Side-chain swaps in a minibinder against antibiotic biosynthesis monooxygenase

The target is antibiotic biosynthesis monooxygenase from Alphaproteobacteria.

Target sequence: MIIVNGKIETGTAEDIERVSAALRARMERTRQEPGCIDYSFAIEVGAPNVMHVLEKWESEDALNTHLQVPDEAFSQAIATANVKSASIIAYTATGERVLR

Starting binder sequence: SEYYLFQAAAVKYYLKKLKEAIKNGSSPEEVRRLLKALKKALDEFYEAIKNAGKSPQGEKDFEKALKDLVKIEKEVEAFLKREEARRERERRQ

Backbone model:
């Protein structure tokens, strides 16, 4: 199982708001991909120009297949978001445990 | 998704900000800061393409970004020379 955690900072909160429809469309499409368990963008509390992406994939192969899918509309939207920085990291998880 | 697209967007952002800073006559310190941020964003873009595996479009986009960096570095150098000359004249008055 693969967990992807990303942190993206934009110039302003309005930069994220401007592309929010593209972010929603991305989530809807990606959640339908084989092996996608979770795919979400979230705004950081107290930092409205910072968003997080959380992804969960059944396997490395599922993630690699996802990375091959072209998405010109999303790419064009992100190019207008005034991204200042991004850090995106994948983790291999050997199991999970329900805490509640 | 092609995670390099976030790094590519950051390169575009700093390139735009640097061009604006030169046009608007920002301080040499701010122009140097933006150039350093642009170079860092380019390094991160390169690493993201390498981590994504083969991406012909990503490599093409990176090559373009390198050409843009070379061009803006020349503009930054000219700007900094003009500002240093201006500050030297002010110190003598």
């Amino acid at each position: 199982m693969i967990i992807v955690n990303g942190k993206i900072e934009t110039g302003t909160a309005e930069d994220i708001e401007r592309v929010s429809a593209a972010l929603r469309a991305r989530m809807e499409r990606t959640r339908q991909e084989p092996g996608c368990i979770d795919y979400s963008f979230a705004i950081e509390v107290g930092a409205p120009n910072v968003m997080h992406v959380l992804e969960k994939w059944e396997s490395e192969d599922a993630l690699n297949t996802h990375l091959q899918v072209p998405d010109e509309a999303f790419s064009q939207a992100i190019a207008t978001a005034n991204v200042k920085s991004a850090s995106i990291i994948a983790y291999t998880a050997t199991g999970e445990r329900v805490l509640r | 998704s092609e995670y390099y697209l976030f790094q590519a967007a950051a390169v575009k952002y700093y390139l735009k900000k640097l061009k604006e800073a030169i046009k608007n006559g920002s301080s040499p310190e701010e122009v140097r800061r933006l150039l350093k941020a642009l170079k860092k964003a380019l390094d991160e873009f390169y690493e993201a393409i390498k981590n994504a595996g083969k991406s012909p479009q990503g490599e093409k986009d990176f090559e373009k970004a390198l050409k843009d960096l070379v061009k803006i570095e020349k503009e930054v150098e000219a700007f900094l020379k003009r500002e240093e000359a201006r500050r030297e004249r002010e110190r003598r008055q």

None of these binders has been made or assayed; every structure and binding effect is a computed prediction.

What happens if we make p.Ile72Ala in the binder's third helix, where the isoleucine has no lasting contact with the target?

Prediction: The swap is neutral in the model. Ala72 also stays clear of the target, which probably explains why. The starting design remains the current lead.

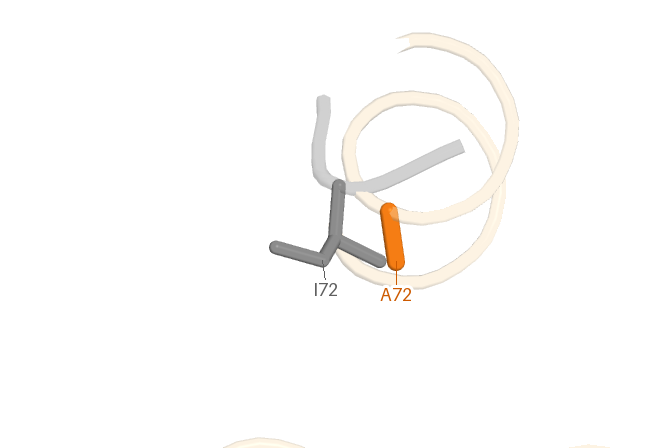
Close-up of p.Ile72Ala, with the old side chain gray and the new one orange; target residues, blue in close-ups, are too distant to appear here. The close-ups each come from a single predicted structure, whose polar contacts are dashed; the text follows the consensus of the predictions, so the two can differ.

In the binder's first helix, Tyr13 rests against target Asn82, Val83 and Lys84, while Tyr14 lies against that lysine and hydrogen-bonds to its backbone. What do p.Tyr13Leu and p.Tyr14Phe do together?

Prediction: The modelled interface deteriorates. Leu13 keeps only target Asn82, and Phe14, lacking the hydroxyl, loses the hydrogen bond and just grazes Lys84. Either loss could be responsible.

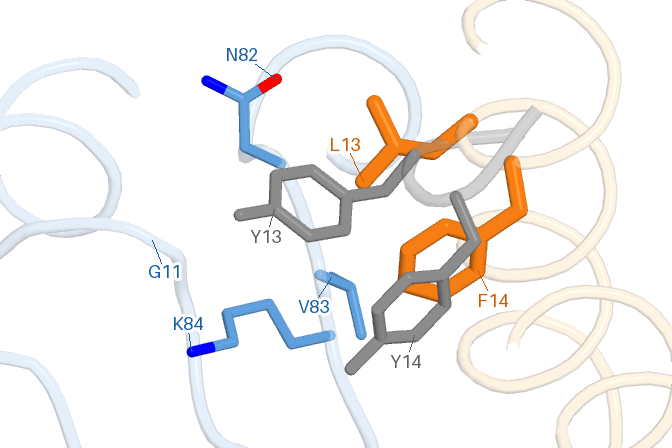
The swaps p.Tyr13Leu and p.Tyr14Phe, with target Gly11, Asn82, Val83 and Lys84.

Ala52, in the binder's second helix, has no regular partner on the target. How does p.Ala52Ser fare?

Prediction: Computed binding is about the same. Ser52 brushes target Gln68, apparently too lightly to matter.

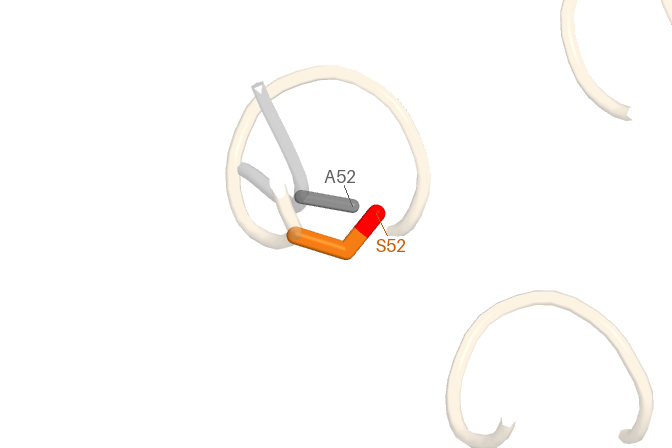
The swap p.Ala52Ser, with no target residue near enough to draw.

What about p.Tyr14Leu alone, replacing the ring and hydroxyl that engage target Lys84?

Prediction: This mutant is a poorer predicted binder. Leu14 hardly reaches the lysine, and its side chain cannot form a hydrogen bond, suggesting that the tyrosine's reach and hydroxyl are useful here.

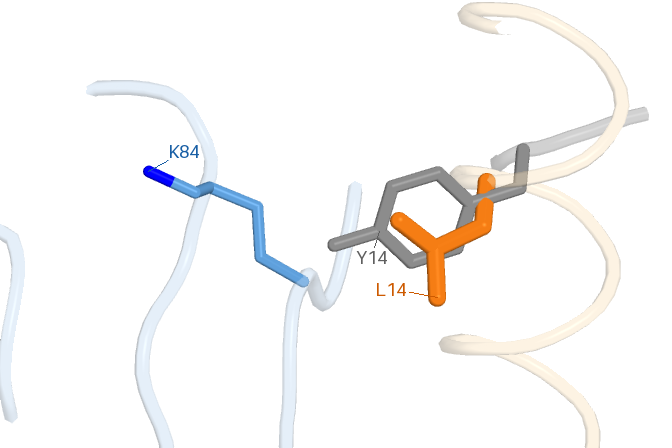
The swap p.Tyr14Leu beside target Lys84.

Binder Tyr3 hydrogen-bonds to target Glu55 and contacts Leu67 and Ile88. Binder Leu5 lies against target Phe74 and Ser75, and binder Lys12 skims target Ala79. What follows from p.Tyr3Val, p.Leu5Glu and p.Lys12Ala?

Prediction: The combination is predicted to be neutral. Val3 only brushes target Leu67 and Ala12 has no steady partner, but Glu5 keeps target Phe74 and forms a salt bridge with Arg26. Gains and losses may cancel.

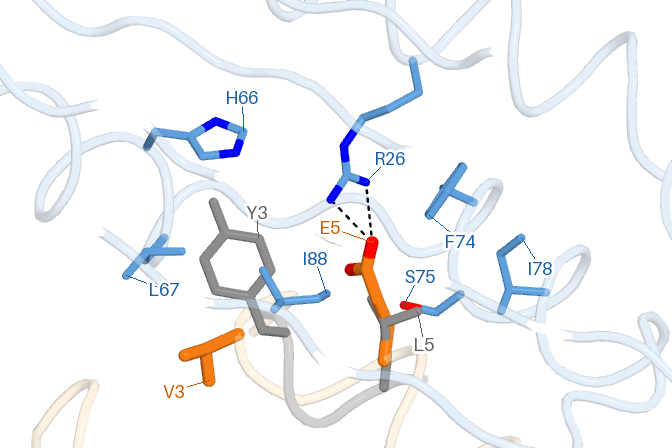
The swaps p.Tyr3Val and p.Leu5Glu, with target residues including Arg26, Leu67, Phe74 and Ile88.

Binder Glu2 makes only glancing contact with target Arg26 and Leu67. How does the model respond to p.Glu2Phe?

Prediction: Expected binding hardly changes. Phe2 settles against target Arg26, His66 and Leu67, yet the added contact brings no evident benefit.

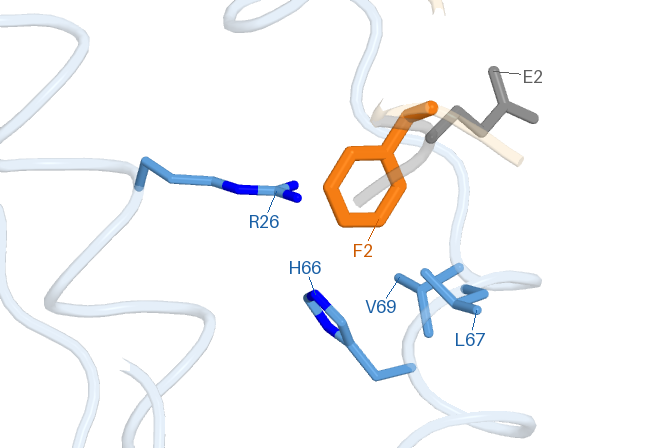
The swap p.Glu2Phe, with target Arg26, His66, Leu67 and Val69.

Binder Phe6 sits in a hydrophobic pocket of target Ile8, Phe74, Ile78, Ala86 and Ile88. Binder Ser1 grazes target Leu67, and binder Ala10 meets target Val83. What comes of p.Ser1Leu, p.Phe6Tyr and p.Ala10Tyr?

Prediction: The mutant is far less likely to bind, by the model, and has no reliable placement on the target. A buried hydroxyl at position 6 or crowding at position 10 could be the cause, but the swaps cannot be separated.

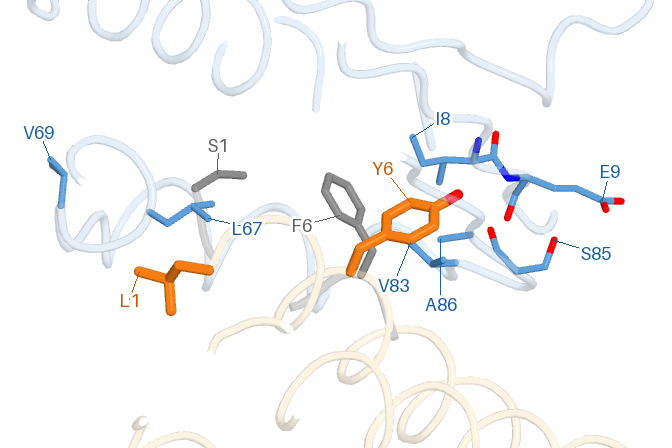
The swaps p.Phe6Tyr and p.Ser1Leu laid onto the earlier design's pose, with target residues including Ile8, Leu67, Val83 and Ala86.

What if p.Tyr13Asp puts a carboxylate where the binder's ring covers target Asn82, Val83 and Lys84?

Prediction: The swap is predicted to be strongly deleterious, and no convincing bound arrangement emerges. A short, charged side chain probably cannot replace the ring's broad contact.

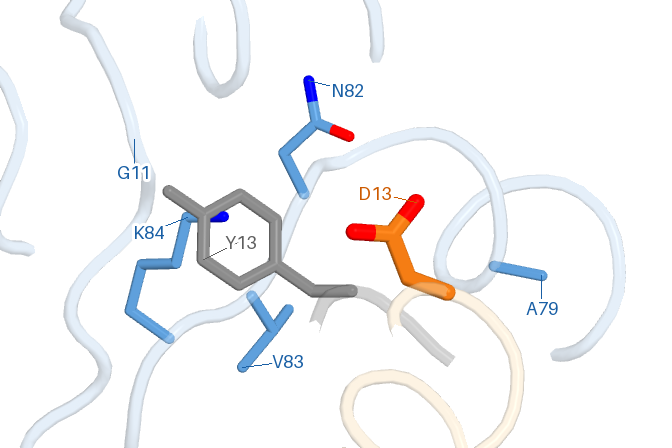
The swap p.Tyr13Asp, with target Gly11, Ala79, Asn82, Val83 and Lys84.

And what if p.Leu5Asp puts a carboxylate where the binder's leucine meets target Phe74 and Ser75?

Prediction: The swap is predicted to strengthen binding, and this mutant becomes the current lead. Asp5 keeps both contacts, reaches target Ile78 and hydrogen-bonds to Ser75. Binder Ser1 now rests on target Leu67, and binder Phe6 gains target Met51. The benefit plausibly comes from giving the target serine a polar partner, which leucine's side chain cannot be.

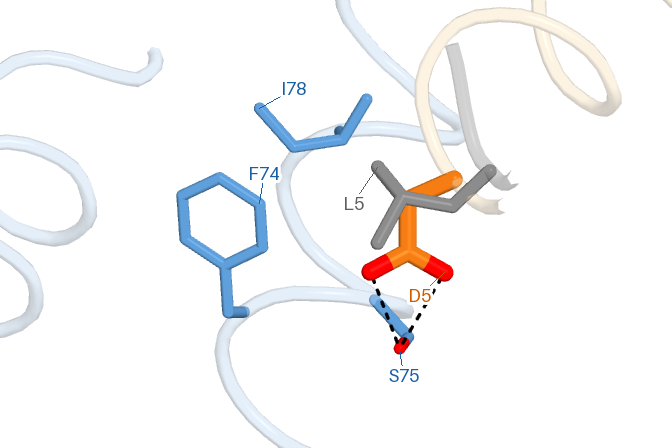
The swap p.Leu5Asp, with target Phe74, Ser75 and Ile78.

In the current lead, Tyr3 contacts target Val4, Leu67 and Ile88 and hydrogen-bonds to Glu55, while binder Ala10 touches target Val83. Where do p.Tyr3Val and p.Ala10Val take us?

Prediction: The modelled interface improves, and both swaps join the current lead. Val3 keeps only target Ile88, whereas Val10 spans target Val83, Lys84 and Ser85. Binder Tyr14 stops leaning on that lysine but retains its hydrogen bond. The wider contact at position 10 may outweigh the losses, though neither swap is tested alone.

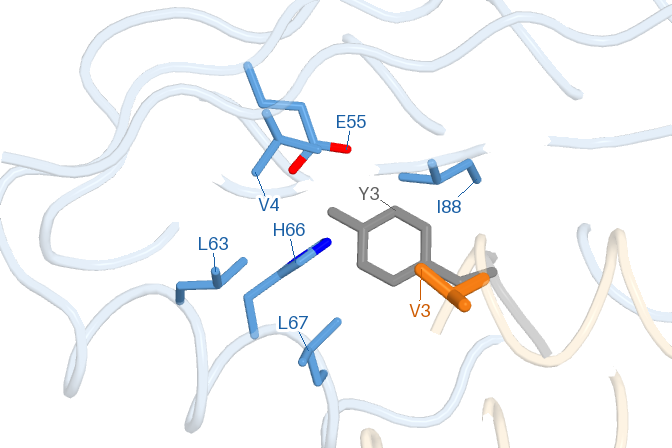
The swap p.Tyr3Val, with target residues including Val4, Glu55, Leu67 and Ile88.

Binder Tyr4 and Lys39 have no persistent target contacts, and the backbone of binder Ala52 now hydrogen-bonds to target Gln68. What should we expect from p.Tyr4Glu, p.Lys39Arg and p.Ala52Ser?

Prediction: This mutant is a better predicted binder and becomes the current lead. Glu4 and Arg39 remain without steady target partners, and Ser52 loses the hydrogen bond, just skimming target Leu67 and Gln68. The contacts do not explain the gain.

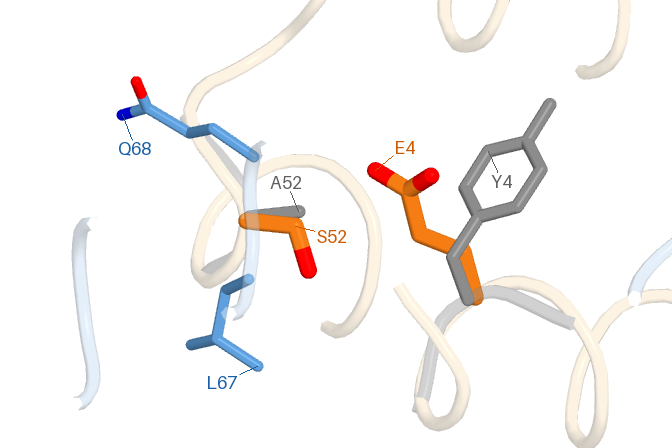
The swaps p.Ala52Ser and p.Tyr4Glu, with target Leu67 and Gln68.

Binder Phe6 now nestles among target Ile8, Phe41, Met51, Phe74, Ile78 and Ile88, while binder Val10 and Tyr13 together cover target Asn82 through Ser85. How do p.Phe6Met, p.Val10Ile and p.Tyr13Asp fare?

Prediction: Together they are predicted to weaken binding greatly. Met6 reaches only target Ile8, Ile78 and Ala86. Ile10 keeps the valine's contacts, and Asp13 retains just target Lys84, forming a salt bridge. Binder Lys12 and Lys16 lose hydrogen bonds to target Ala79 and Asn82, although binder Ser52 and Gly53 gain backbone bonds to target Gln68. Losing both rings probably costs more than the new polar contacts return.

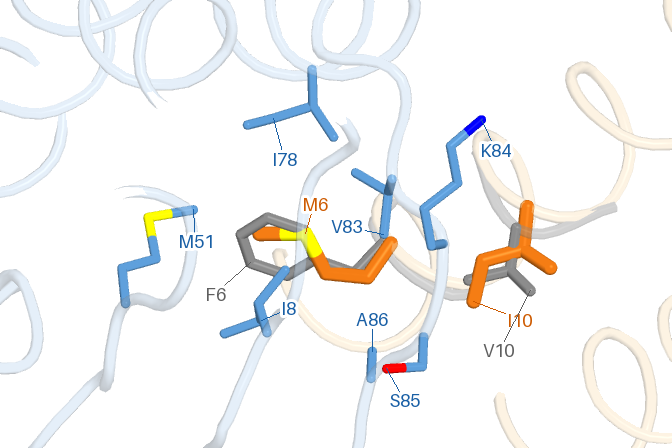
The swaps p.Phe6Met and p.Val10Ile, with target residues including Ile8, Ile78, Val83 and Ala86.

In the current lead, Glu2 forms a salt bridge with target Arg26, hydrogen-bonds to Tyr39 and His66, and touches Phe74, though it lies near the target's like-charged Glu55. Binder Ala9 meets target Ile78 and Val83, and binder Val10 covers target Val83 through Ser85. What do p.Glu2Gln, p.Ala9Gln and p.Val10Phe do?

Prediction: By the model, binding becomes much less likely, and no trustworthy complex forms. Removing the charge and enlarging two small interface residues are both plausible causes.

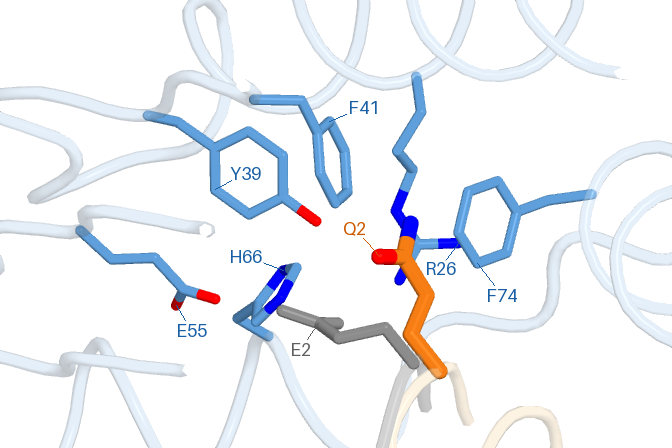
The swap p.Glu2Gln laid onto the earlier design's pose, with target residues including Arg26, Tyr39, Glu55 and His66.

What does p.Phe6Asn do alone, replacing the binder's ring in the pocket around target Ile8, Met51 and Phe74?

Prediction: It is predicted to be severely deleterious, leaving the binder's position uncertain. A small polar amide presumably leaves the pocket underfilled and is costly to take out of water.

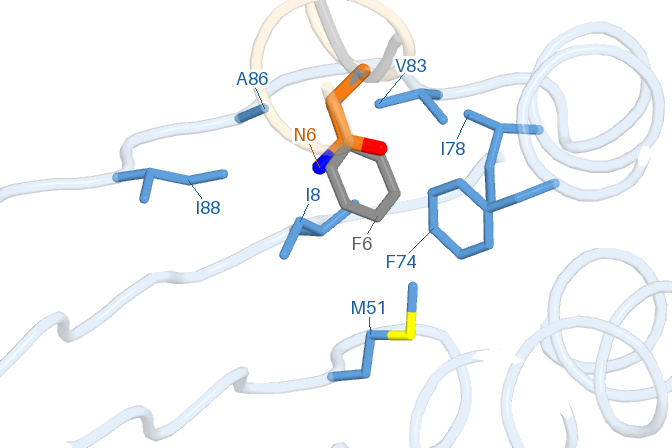
The swap p.Phe6Asn laid onto the earlier design's pose, with target residues including Ile8, Met51, Phe74 and Ile78.

Binder Ser1 rests on target Leu67, binder Phe6 occupies the pocket, and binder Tyr14 bonds to the backbone of target Lys84. What happens with p.Ser1Tyr, p.Phe6Trp and p.Tyr14Glu?

Prediction: The modelled interface deteriorates sharply. Tyr1 touches target Leu67 and Gln68, and Trp6 adds target Leu23 and Val83, but Glu14 has no steady contact. Binder Glu2 and Asp5 also come away from target Phe74. The lost hydrogen bond, or a larger ring displacing its neighbours, may be to blame.

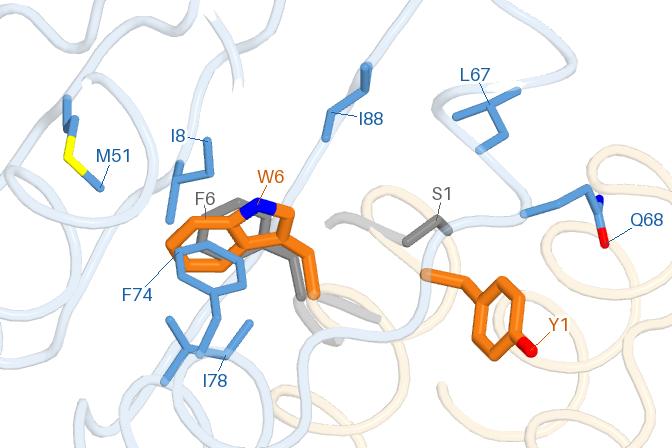
The swaps p.Phe6Trp and p.Ser1Tyr, with target residues including Ile8, Leu67, Gln68 and Phe74.

What about p.Ser1Trp and p.Glu2Asn, replacing the serine beside target Leu67 and the glutamate bonded to target Arg26, Tyr39 and His66?

Prediction: This is a far poorer predicted binder. Trp1 lies against target Tyr39, His66, Phe74 and Ile88, with a backbone hydrogen bond to His66, while Asn2 merely grazes target Arg26, His66 and Leu67. Binder Asp5 and Lys12 lose contacts too. The tryptophan seems to take over the glutamate's site without replacing its polar network.

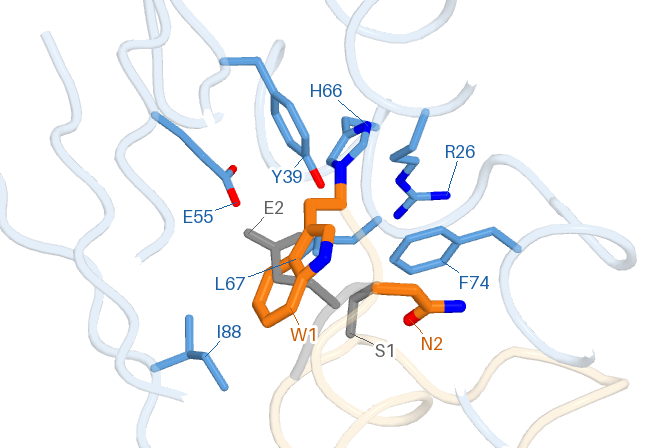
The swaps p.Ser1Trp and p.Glu2Asn, with the old binder laid onto the new pose near target Arg26, Tyr39, His66 and Phe74.

Binder Val10 sits against target Val83, Lys84 and Ser85. What does one more carbon do in p.Val10Leu?

Prediction: The swap is predicted to weaken binding greatly. Leu10 keeps target Lys84 and Ser85 but loses Val83. Leucine is longer and branches farther from the backbone, so it probably fits poorly where alanine and valine are accommodated.

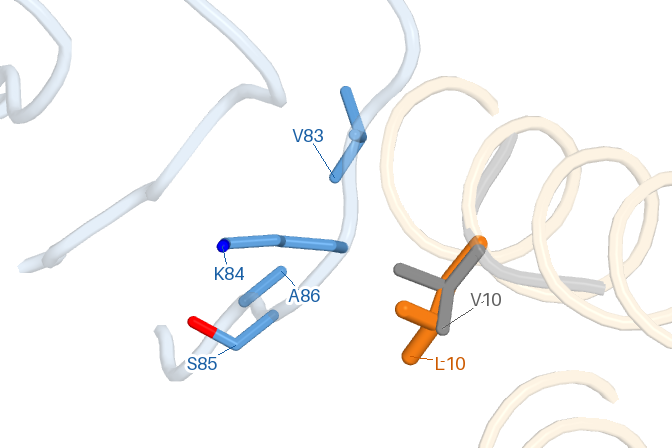
The swap p.Val10Leu, with target Val83, Lys84, Ser85 and Ala86.

The best design overall carries p.Tyr3Val, p.Tyr4Glu, p.Leu5Asp, p.Ala10Val, p.Lys39Arg and p.Ala52Ser. It is a far better predicted binder than the start, with a confidently modelled interface.

Final binder sequence: SEVEDFQAAVVKYYLKKLKEAIKNGSSPEEVRRLLKALRKALDEFYEAIKNSGKSPQGEKDFEKALKDLVKIEKEVEAFLKREEARRERERRQ

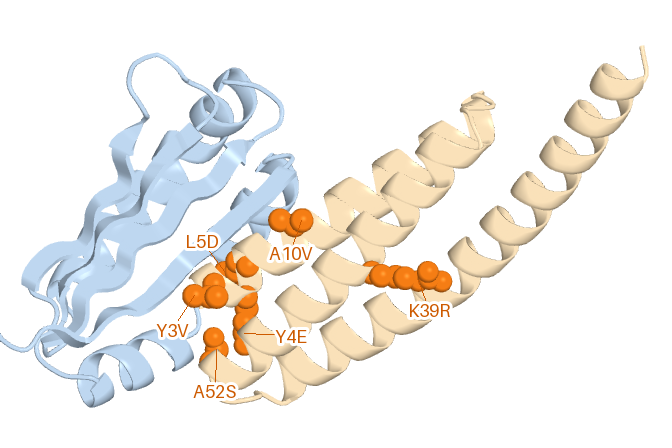
The whole final complex, with the target pale blue, the binder pale orange and side chains that differ from the start as orange spheres.

So what does this target want from a binder? The predictions favor an interface carried by the binder's first helix, with Phe6 filling the hydrophobic pocket. They favor compact side chains nearby, as in binder Ala9 and Val10, though only position 10 is tested alone. They also favor tyrosines at binder positions 13 and 14, one covering target Asn82 through Lys84 and the other bonding to that lysine's backbone.

Around this core, the predictions favor matched polar groups: binder Asp5 with target Ser75 and, less cleanly tested, binder Glu2 with target Arg26, Tyr39 and His66. Binder Gln7 and Lys12 add hydrogen bonds to the target backbone at Ala86 and Ala79, and binder Lys16 bonds to target Asn82.

In the binder, the predictions argue against a small polar residue at position 6, leucine at 10 or 14, and aspartate at 13. Other replacements for Phe6, and bulky residues at positions 1 and 10, also appear in much poorer predicted binders, but the accompanying swaps leave their share of the blame uncertain.